Changing a minibinder against a PIN domain protein

The target is a PIN domain-containing protein from Actinomycetes.

Target sequence: MTTRVPVYDTGMLIALADRKPKAVRLHAGLKDTPHRAVVLGPVLAQVWRPSPATVHAMAAVLKDCTVPQARSSALAMRPTTAGQTVCIMCATGPDLAEWQRIGSALAVAELPPKKRPDAVDALVALTAARHGSAVVFTSDPDDLTAYLKALDAQDVHVVQI

Starting binder sequence: QNEDELEDELEALRILYRFWKEYIENSGLSPSEAKKLTDKIDSKFKKLEKEVRREDRAKRRNR

Backbone model:
Amino acid sequence: MTTRVPVYDTGMLIALADRKPKAVRLHAGLKDTPHRAVVLGPVLAQVWRPSPATVHAMAAVLKDCTVPQARSSALAMRPTTAGQTVCIMCATGPDLAEWQRIGSALAVAELPPKKRPDAVDALVALTAARHGSAVVFTSDPDDLTAYLKALDAQDVHVVQI
Amino acid sequence: QNEDELEDELEALRILYRFWKEYIENSGLSPSEAKKLTDKIDSKFKKLEKEVRREDRAKRRNR
């Protein structure tokens, strides 16, 4: 059994910035263990604002997460000493085939009525699916579940915050 | 409704705890390393569950 990868969507980061008790406790469950939640660049861009309160809250959270890194061919190709697998999507971003897979998922996902497809949510779902064994923390579990089904994800849990 | 919220949060913590226990069991850690990590995780999640239950009791008193 491989390690389950925690993945945060925008709603989770917003809840952490707002110090919502459930989000804070779930994040604390990951802190100081070998698992770091993955925060993708587009997700971070949706949340990050220049206010001092947001900057302070997000900086504290991001110290405990796997965050976007400057590309380095040496780092991208090295396994970690602790046996962690480097997430190629986190290091290099999606390639053309992966973006096409996201586009296909946006077309077929069974979203709630009046919901519009969201490429960032689909990217979160793809990231989780690519790890094979993952858990997504979200304020919007129906949306994420729809994308995961469209991507045929097998072993991804969705936790509502 | 509040009891559903309590049980939802406790279940979320238990899912996360279970995933960590599975990791420890399958990770190839030495018995000493596995015990240290298990003790740490057990203590952490016990405290988190206590916090959830304490918060729930406080909410019930205010109703």

All structures and binding effects here are model predictions, not experimental findings.

Were the binder to carry W20Y and I41V, how would it fare against the starting design?

Prediction: Likely worse. Binder Trp20 lies against target Leu30, Thr33, Pro34 and His35. Tyrosine keeps only Thr33, adding a hydrogen bond to the target's Asp32 backbone, while Val41 loses isoleucine's faint touch on Thr33. Reduced packing may be the cost.

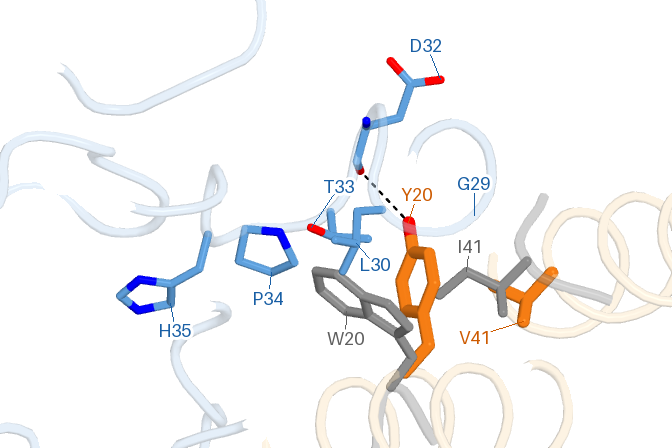
W20Y and I41V near target Thr33 and Pro34, with old side chains gray, new ones orange and target residues blue. Throughout, dashed lines are the polar contacts of just the one model drawn; the text follows the consensus of the predictions, so the two can differ.

Could E9W with W20Y weaken the interaction?

Prediction: Yes, probably greatly, and the binder cannot be placed reliably. Tryptophan cannot reproduce binder Glu9's salt bridge to target Arg25, which may compound any cost of Tyr20.

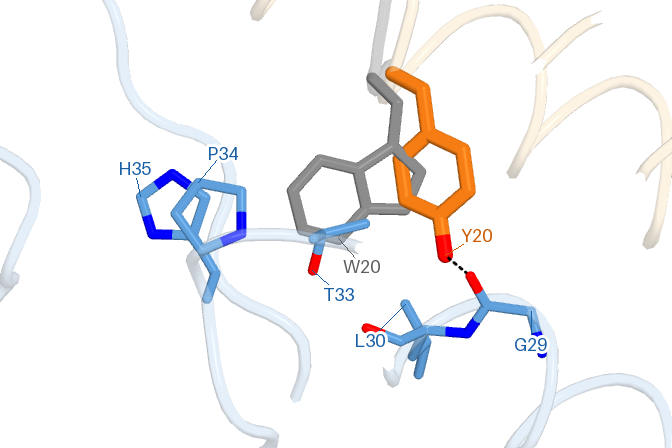
W20Y near target Leu30, Thr33, Pro34 and His35.

Does the D8Q variant still hold onto the target as well?

Prediction: No, far less well, with no dependable binding position. Binder Asp8 only grazes target Lys22, so its contacts do not explain such a large drop.

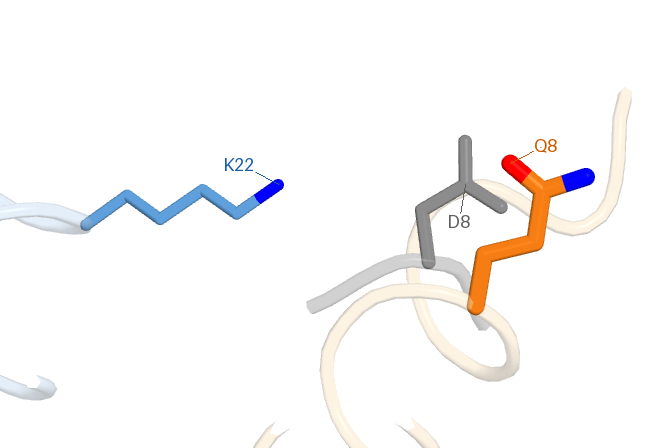
D8Q, overlaid on the earlier pose, beside target Lys22.

How would a binder carrying L16I fare?

Prediction: Likely better. In the binder's first helix, Leu16 meets target Gly29 and Leu30; isoleucine also reaches Leu26 and Phe137. Its branching near the backbone seems to suit this hydrophobic patch, although binder Phe19 loses contact with target His157, and binder Lys44 with target Gly29. L16I is carried forward.

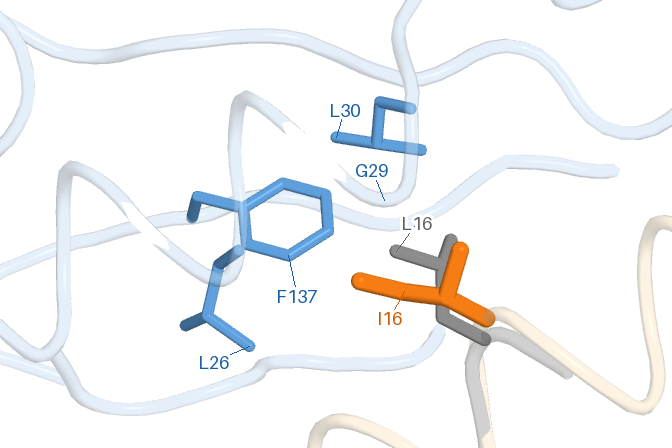
L16I among target Leu26, Gly29, Leu30 and Phe137.

Could D8S with F19M weaken the interaction?

Prediction: Unlikely; it should strengthen it. Binder Ser8 hydrogen-bonds to target Lys22, which aspartate only brushed. Flexible Met19 keeps phenylalanine's contact with target Arg4 and trades Val135 for Pro6 and Leu30. Binder Glu22 loses its salt bridge to Arg4. Either change could account for the gain, and both are kept.

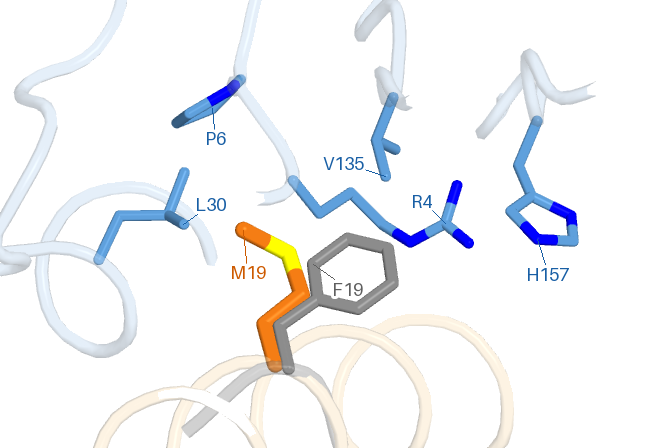
F19M near target Arg4, Pro6, Leu30 and Val135.

Does the variant with W20H and V52A hold on as well as the best design so far?

Prediction: Yes, about as well. Binder Trp20 now hydrogen-bonds to the target's Gly29 backbone and touches Asp32 and Thr33; histidine retains all but Asp32. Ala52, like valine, meets target Arg25. Binder Ala12 and Ile15 gain target Val159 and His157 respectively, perhaps offsetting the loss of Ser8's hydrogen bond. Neither change is kept.

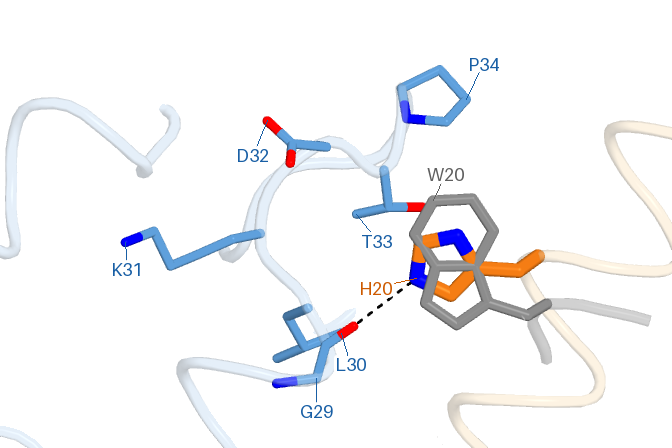
W20H near target Gly29, Asp32 and Thr33.

Were the binder to carry E9L, I16A, Y23F and L48I, how would it fare?

Prediction: Likely far worse, with its placement uncertain. Leu9 cannot form a salt bridge with target Arg25, and Ala16 offers little to the hydrophobic patch. Both are plausible causes, but binder Tyr23, against target Pro34, and Leu48, against Arg25, change too.

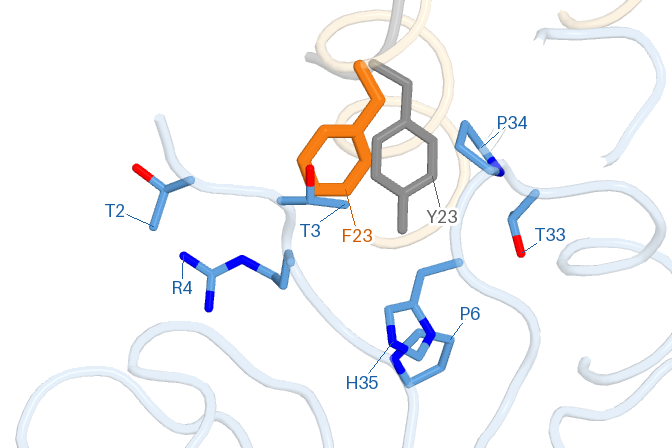
Y23F, overlaid on the earlier pose, near target Pro34 and His35.

Could E9D, I15Y, K44H and F45Y weaken the interaction?

Prediction: Yes, probably severely; no convincing complex emerges. Shorter Asp9 may not reach target Arg25, and His44 may miss the backbone of target Ala28 and Lys31, where lysine hydrogen-bonds. The tyrosines add bulk and polarity where binder Ile15 meets target Val135 and binder Phe45 meets target Gly29.

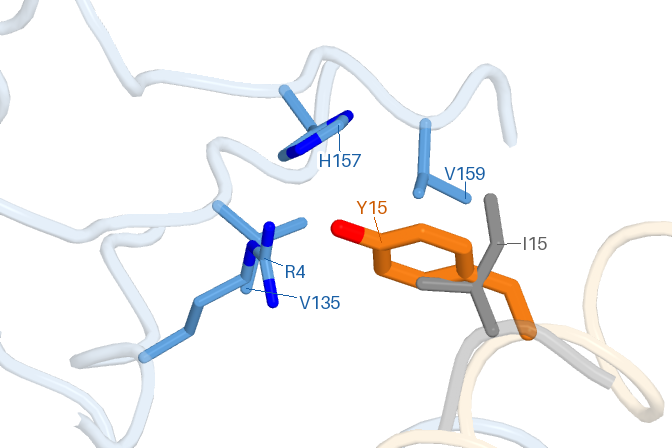
I15Y near target Val135, His157 and Val159.

Does the variant with M19S, Y23F, K44S and E51D hold on as well?

Prediction: No, much less well, and where it sits is unclear. The serines probably lack the reach of binder Met19 toward target Pro6 and Leu30, and of binder Lys44 toward the target backbone. Phe23 drops a hydroxyl near target Pro34, and Asp51 shortens a side chain that only skims target Arg25.

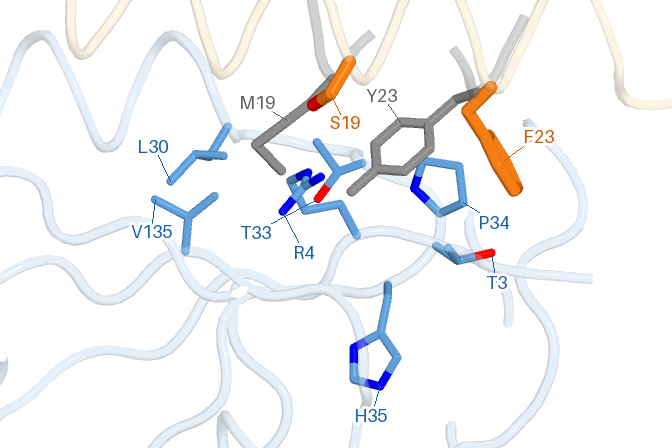
M19S and Y23F, overlaid on the earlier pose, near target Arg4, Leu30 and Pro34.

How would a binder carrying R61A fare?

Prediction: Likely on par with the best design so far. Neither arginine nor alanine at this end of the binder's second helix makes lasting contact with the target. The change is not kept.

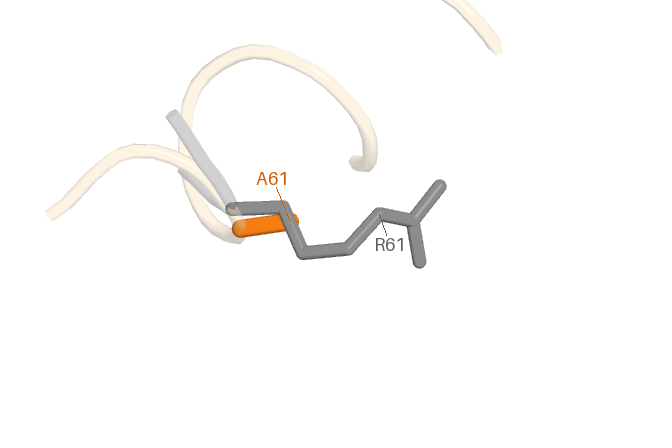
R61A, with no target residue close enough to draw.

Could A12R, K44E, F45M and L48V weaken the interaction?

Prediction: Yes, probably greatly, leaving no trustworthy binding position. Arg12 may crowd target Leu26, which alanine touches, and Glu44 cannot donate lysine's hydrogen bonds to backbone carbonyls. Met45 and Val48 also reshape the surface facing target Gly29 and Arg25, so no single cause stands out.

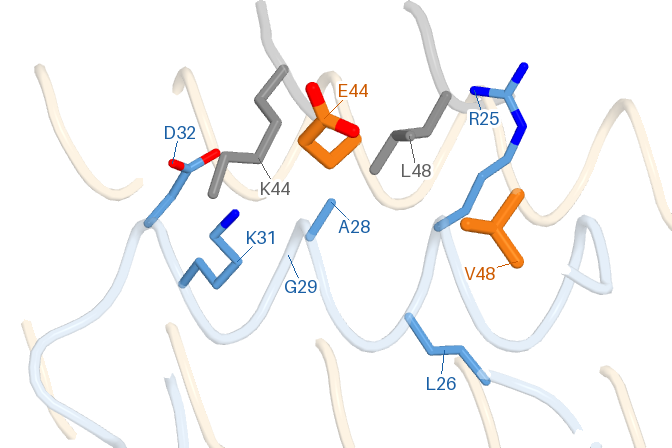
K44E and L48V near target Arg25, Ala28 and Lys31.

Does the variant with E11R, A12G, W20H and V52A hold on as well?

Prediction: Yes, and even better. Binder Arg11 hydrogen-bonds to the target's Val158 backbone, where glutamate made no lasting contact. Gly12 only skims target Leu26 and Val159. His20 touches target Thr33 and His35, giving up tryptophan's links to Gly29 and Asp32, and Ala52 still meets target Arg25.

Elsewhere, binder Glu5, Ser8 and Ile15 gain interactions with target Lys22, Gln160 and His157 respectively, while Met19 leaves target Leu30. Since W20H with V52A was neutral earlier, the gain probably involves E11R, A12G or both, perhaps by settling the helix against the target's strand. All four are carried forward.

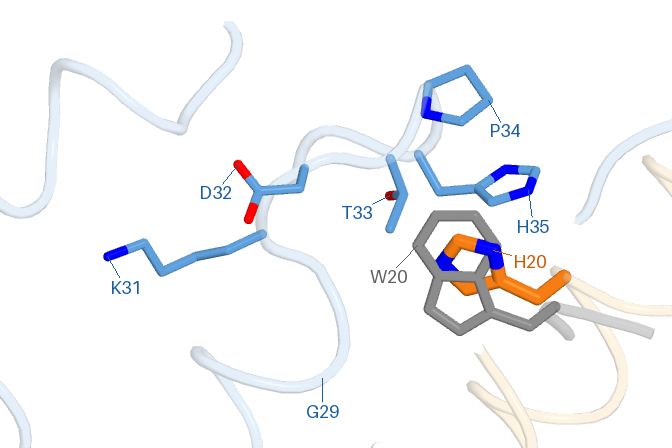
W20H near target Thr33 and His35.

Were the binder to carry E9P, Y23F, K44A and E55D, how would it fare?

Prediction: Likely far worse. Pro9 loses target Lys22, Arg25 and Leu26 and may distort the helix, as the lost hydrogen bonds at binder Glu5 and Ser8 suggest. Ala44 gives up lysine's bonds to the target backbone. Phe23 keeps target Pro34 but loses His35; Asp55 keeps the salt bridge to Arg25 but loses Pro21.

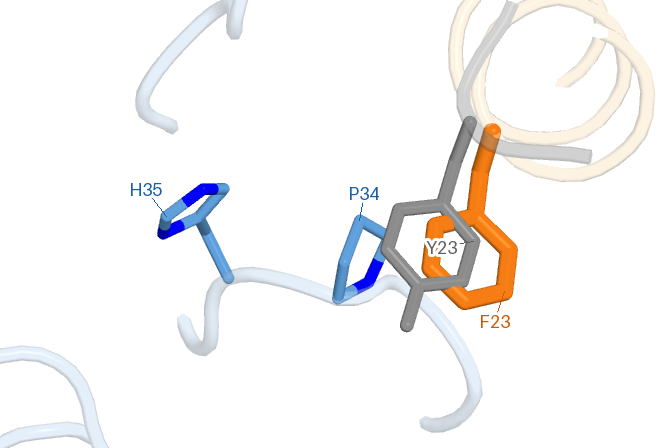
Y23F beside target Pro34 and His35.

Could R11M, I16G, H20Y and L48Y weaken the interaction?

Prediction: Yes, probably by a lot. Gly16 all but vacates the hydrophobic patch, only grazing target Leu30, and Met11 swaps a hydrogen bond for contact with target Val159. Tyr20 shifts from target His35 to Asp32, and Tyr48 from Arg25 to Gly29. A new salt bridge between binder Lys44 and target Asp32 apparently cannot compensate.

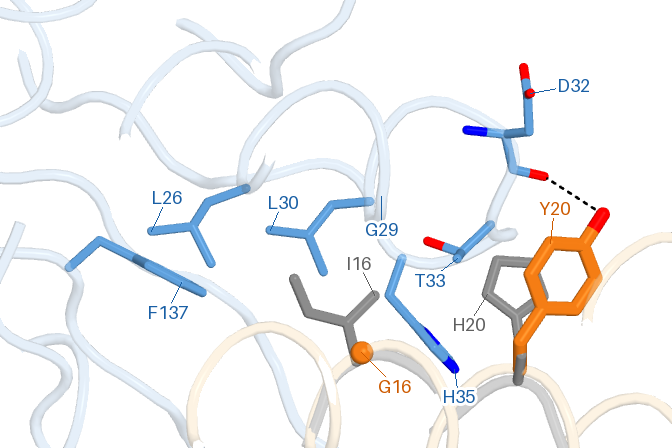
I16G and H20Y near target Leu30, Thr33 and Phe137.

Does the variant with Y23I and F45N hold on as well?

Prediction: No, it holds on less well. Binder Ile23 retains tyrosine's contacts with target Pro34 and His35, but polar Asn45 leaves target Gly29, which phenylalanine covers. Binder Met19 and His20 also lose interactions with His35. Uncovering Gly29 may matter, though neither change is tried alone.

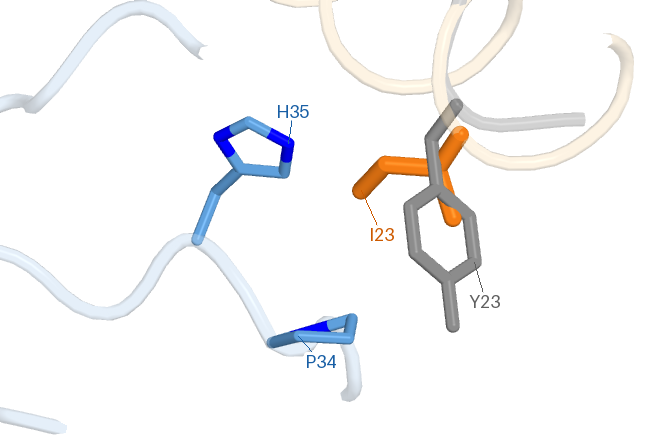
Y23I beside target Pro34 and His35.

How would a binder carrying E55S fare?

Prediction: Likely about the same. Serine gives up binder Glu55's salt bridge to target Arg25 and only brushes target Pro21. Binder Met19 regains target Leu30 as it and His20 lose His35. This salt bridge seems dispensable, perhaps because binder Glu9 also pairs with Arg25. The change is not kept.

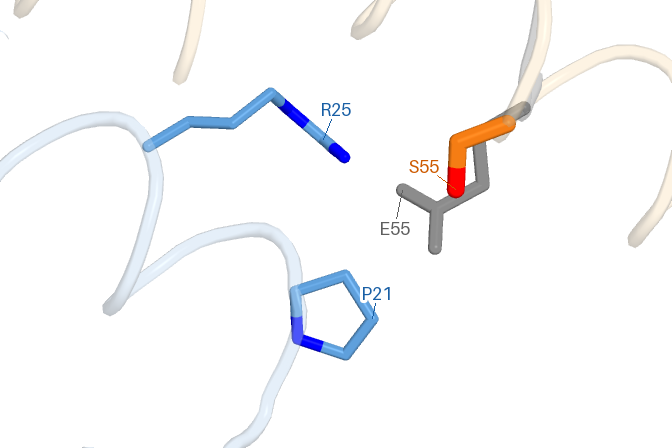
E55S near target Pro21 and Arg25.

Could E9P with I16W weaken the interaction?

Prediction: Yes, probably severely, and the binder's position is left in doubt. Proline again removes binder Glu9's salt bridge, and tryptophan may be too large for the space between target Leu26, Leu30 and Phe137.

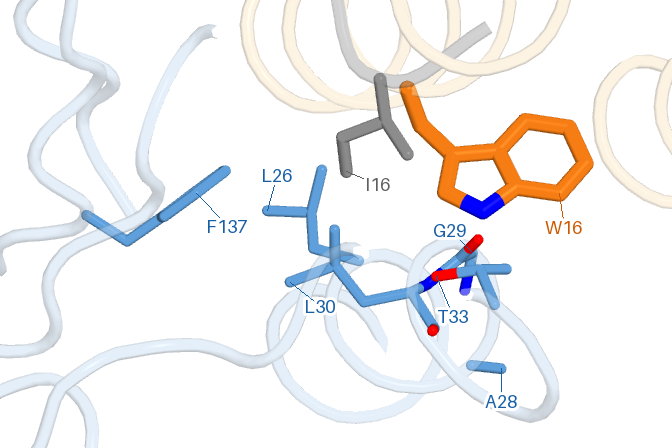
I16W, overlaid on the earlier pose, among target Leu26, Leu30 and Phe137.

Does the variant with R11K and K50A hold on as well?

Prediction: Yes, about as well. Binder Lys11 preserves arginine's hydrogen bond to the target's Val158 backbone, and binder position 50 makes no lasting contact either way. Binder Met19 and His20 lose target His35 at little apparent cost. Neither change is kept.

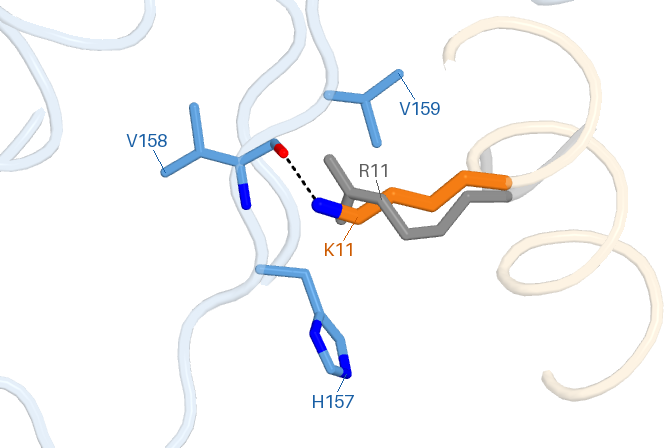
R11K beside target His157, Val158 and Val159.

The best design overall carries D8S, E11R, A12G, L16I, F19M, W20H and V52A. It is predicted to bind far better than the start, with a confidently modelled interface.

Final binder sequence: QNEDELESELRGLRIIYRMHKEYIENSGLSPSEAKKLTDKIDSKFKKLEKEARREDRAKRRNR

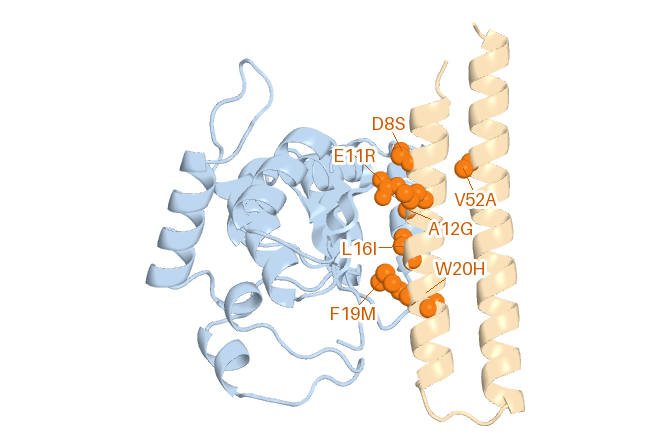
The final complex, with the target pale blue, the binder pale orange and the changed side chains as orange spheres.

On the binder's first helix, the predictions favor isoleucine at position 16, against target Leu26, Gly29, Leu30 and Phe137; this is the only improvement traced to a single change. They also favor serine at 8 near target Lys22, a long, positive hydrogen-bond donor at 11 for the target's Val158 backbone, and a small residue at 12. Methionine at 19, histidine at 20 and tyrosine at 23 suit the surface around target Pro6 and the Thr33 to His35 loop.

The predictions also favor keeping binder Glu9 for target Arg25 and, on the second helix, Lys44 for the target backbone, Phe45 over target Gly29 and Leu48 beside Arg25. Every design replacing one of these is predicted to be worse, though each carries other changes too. Binder positions 50, 52, 55 and 61 appear more tolerant. The predictions argue against glutamine at 8 and, less directly, against proline at 9, tyrosine at 20 and very small or very bulky side chains at 16.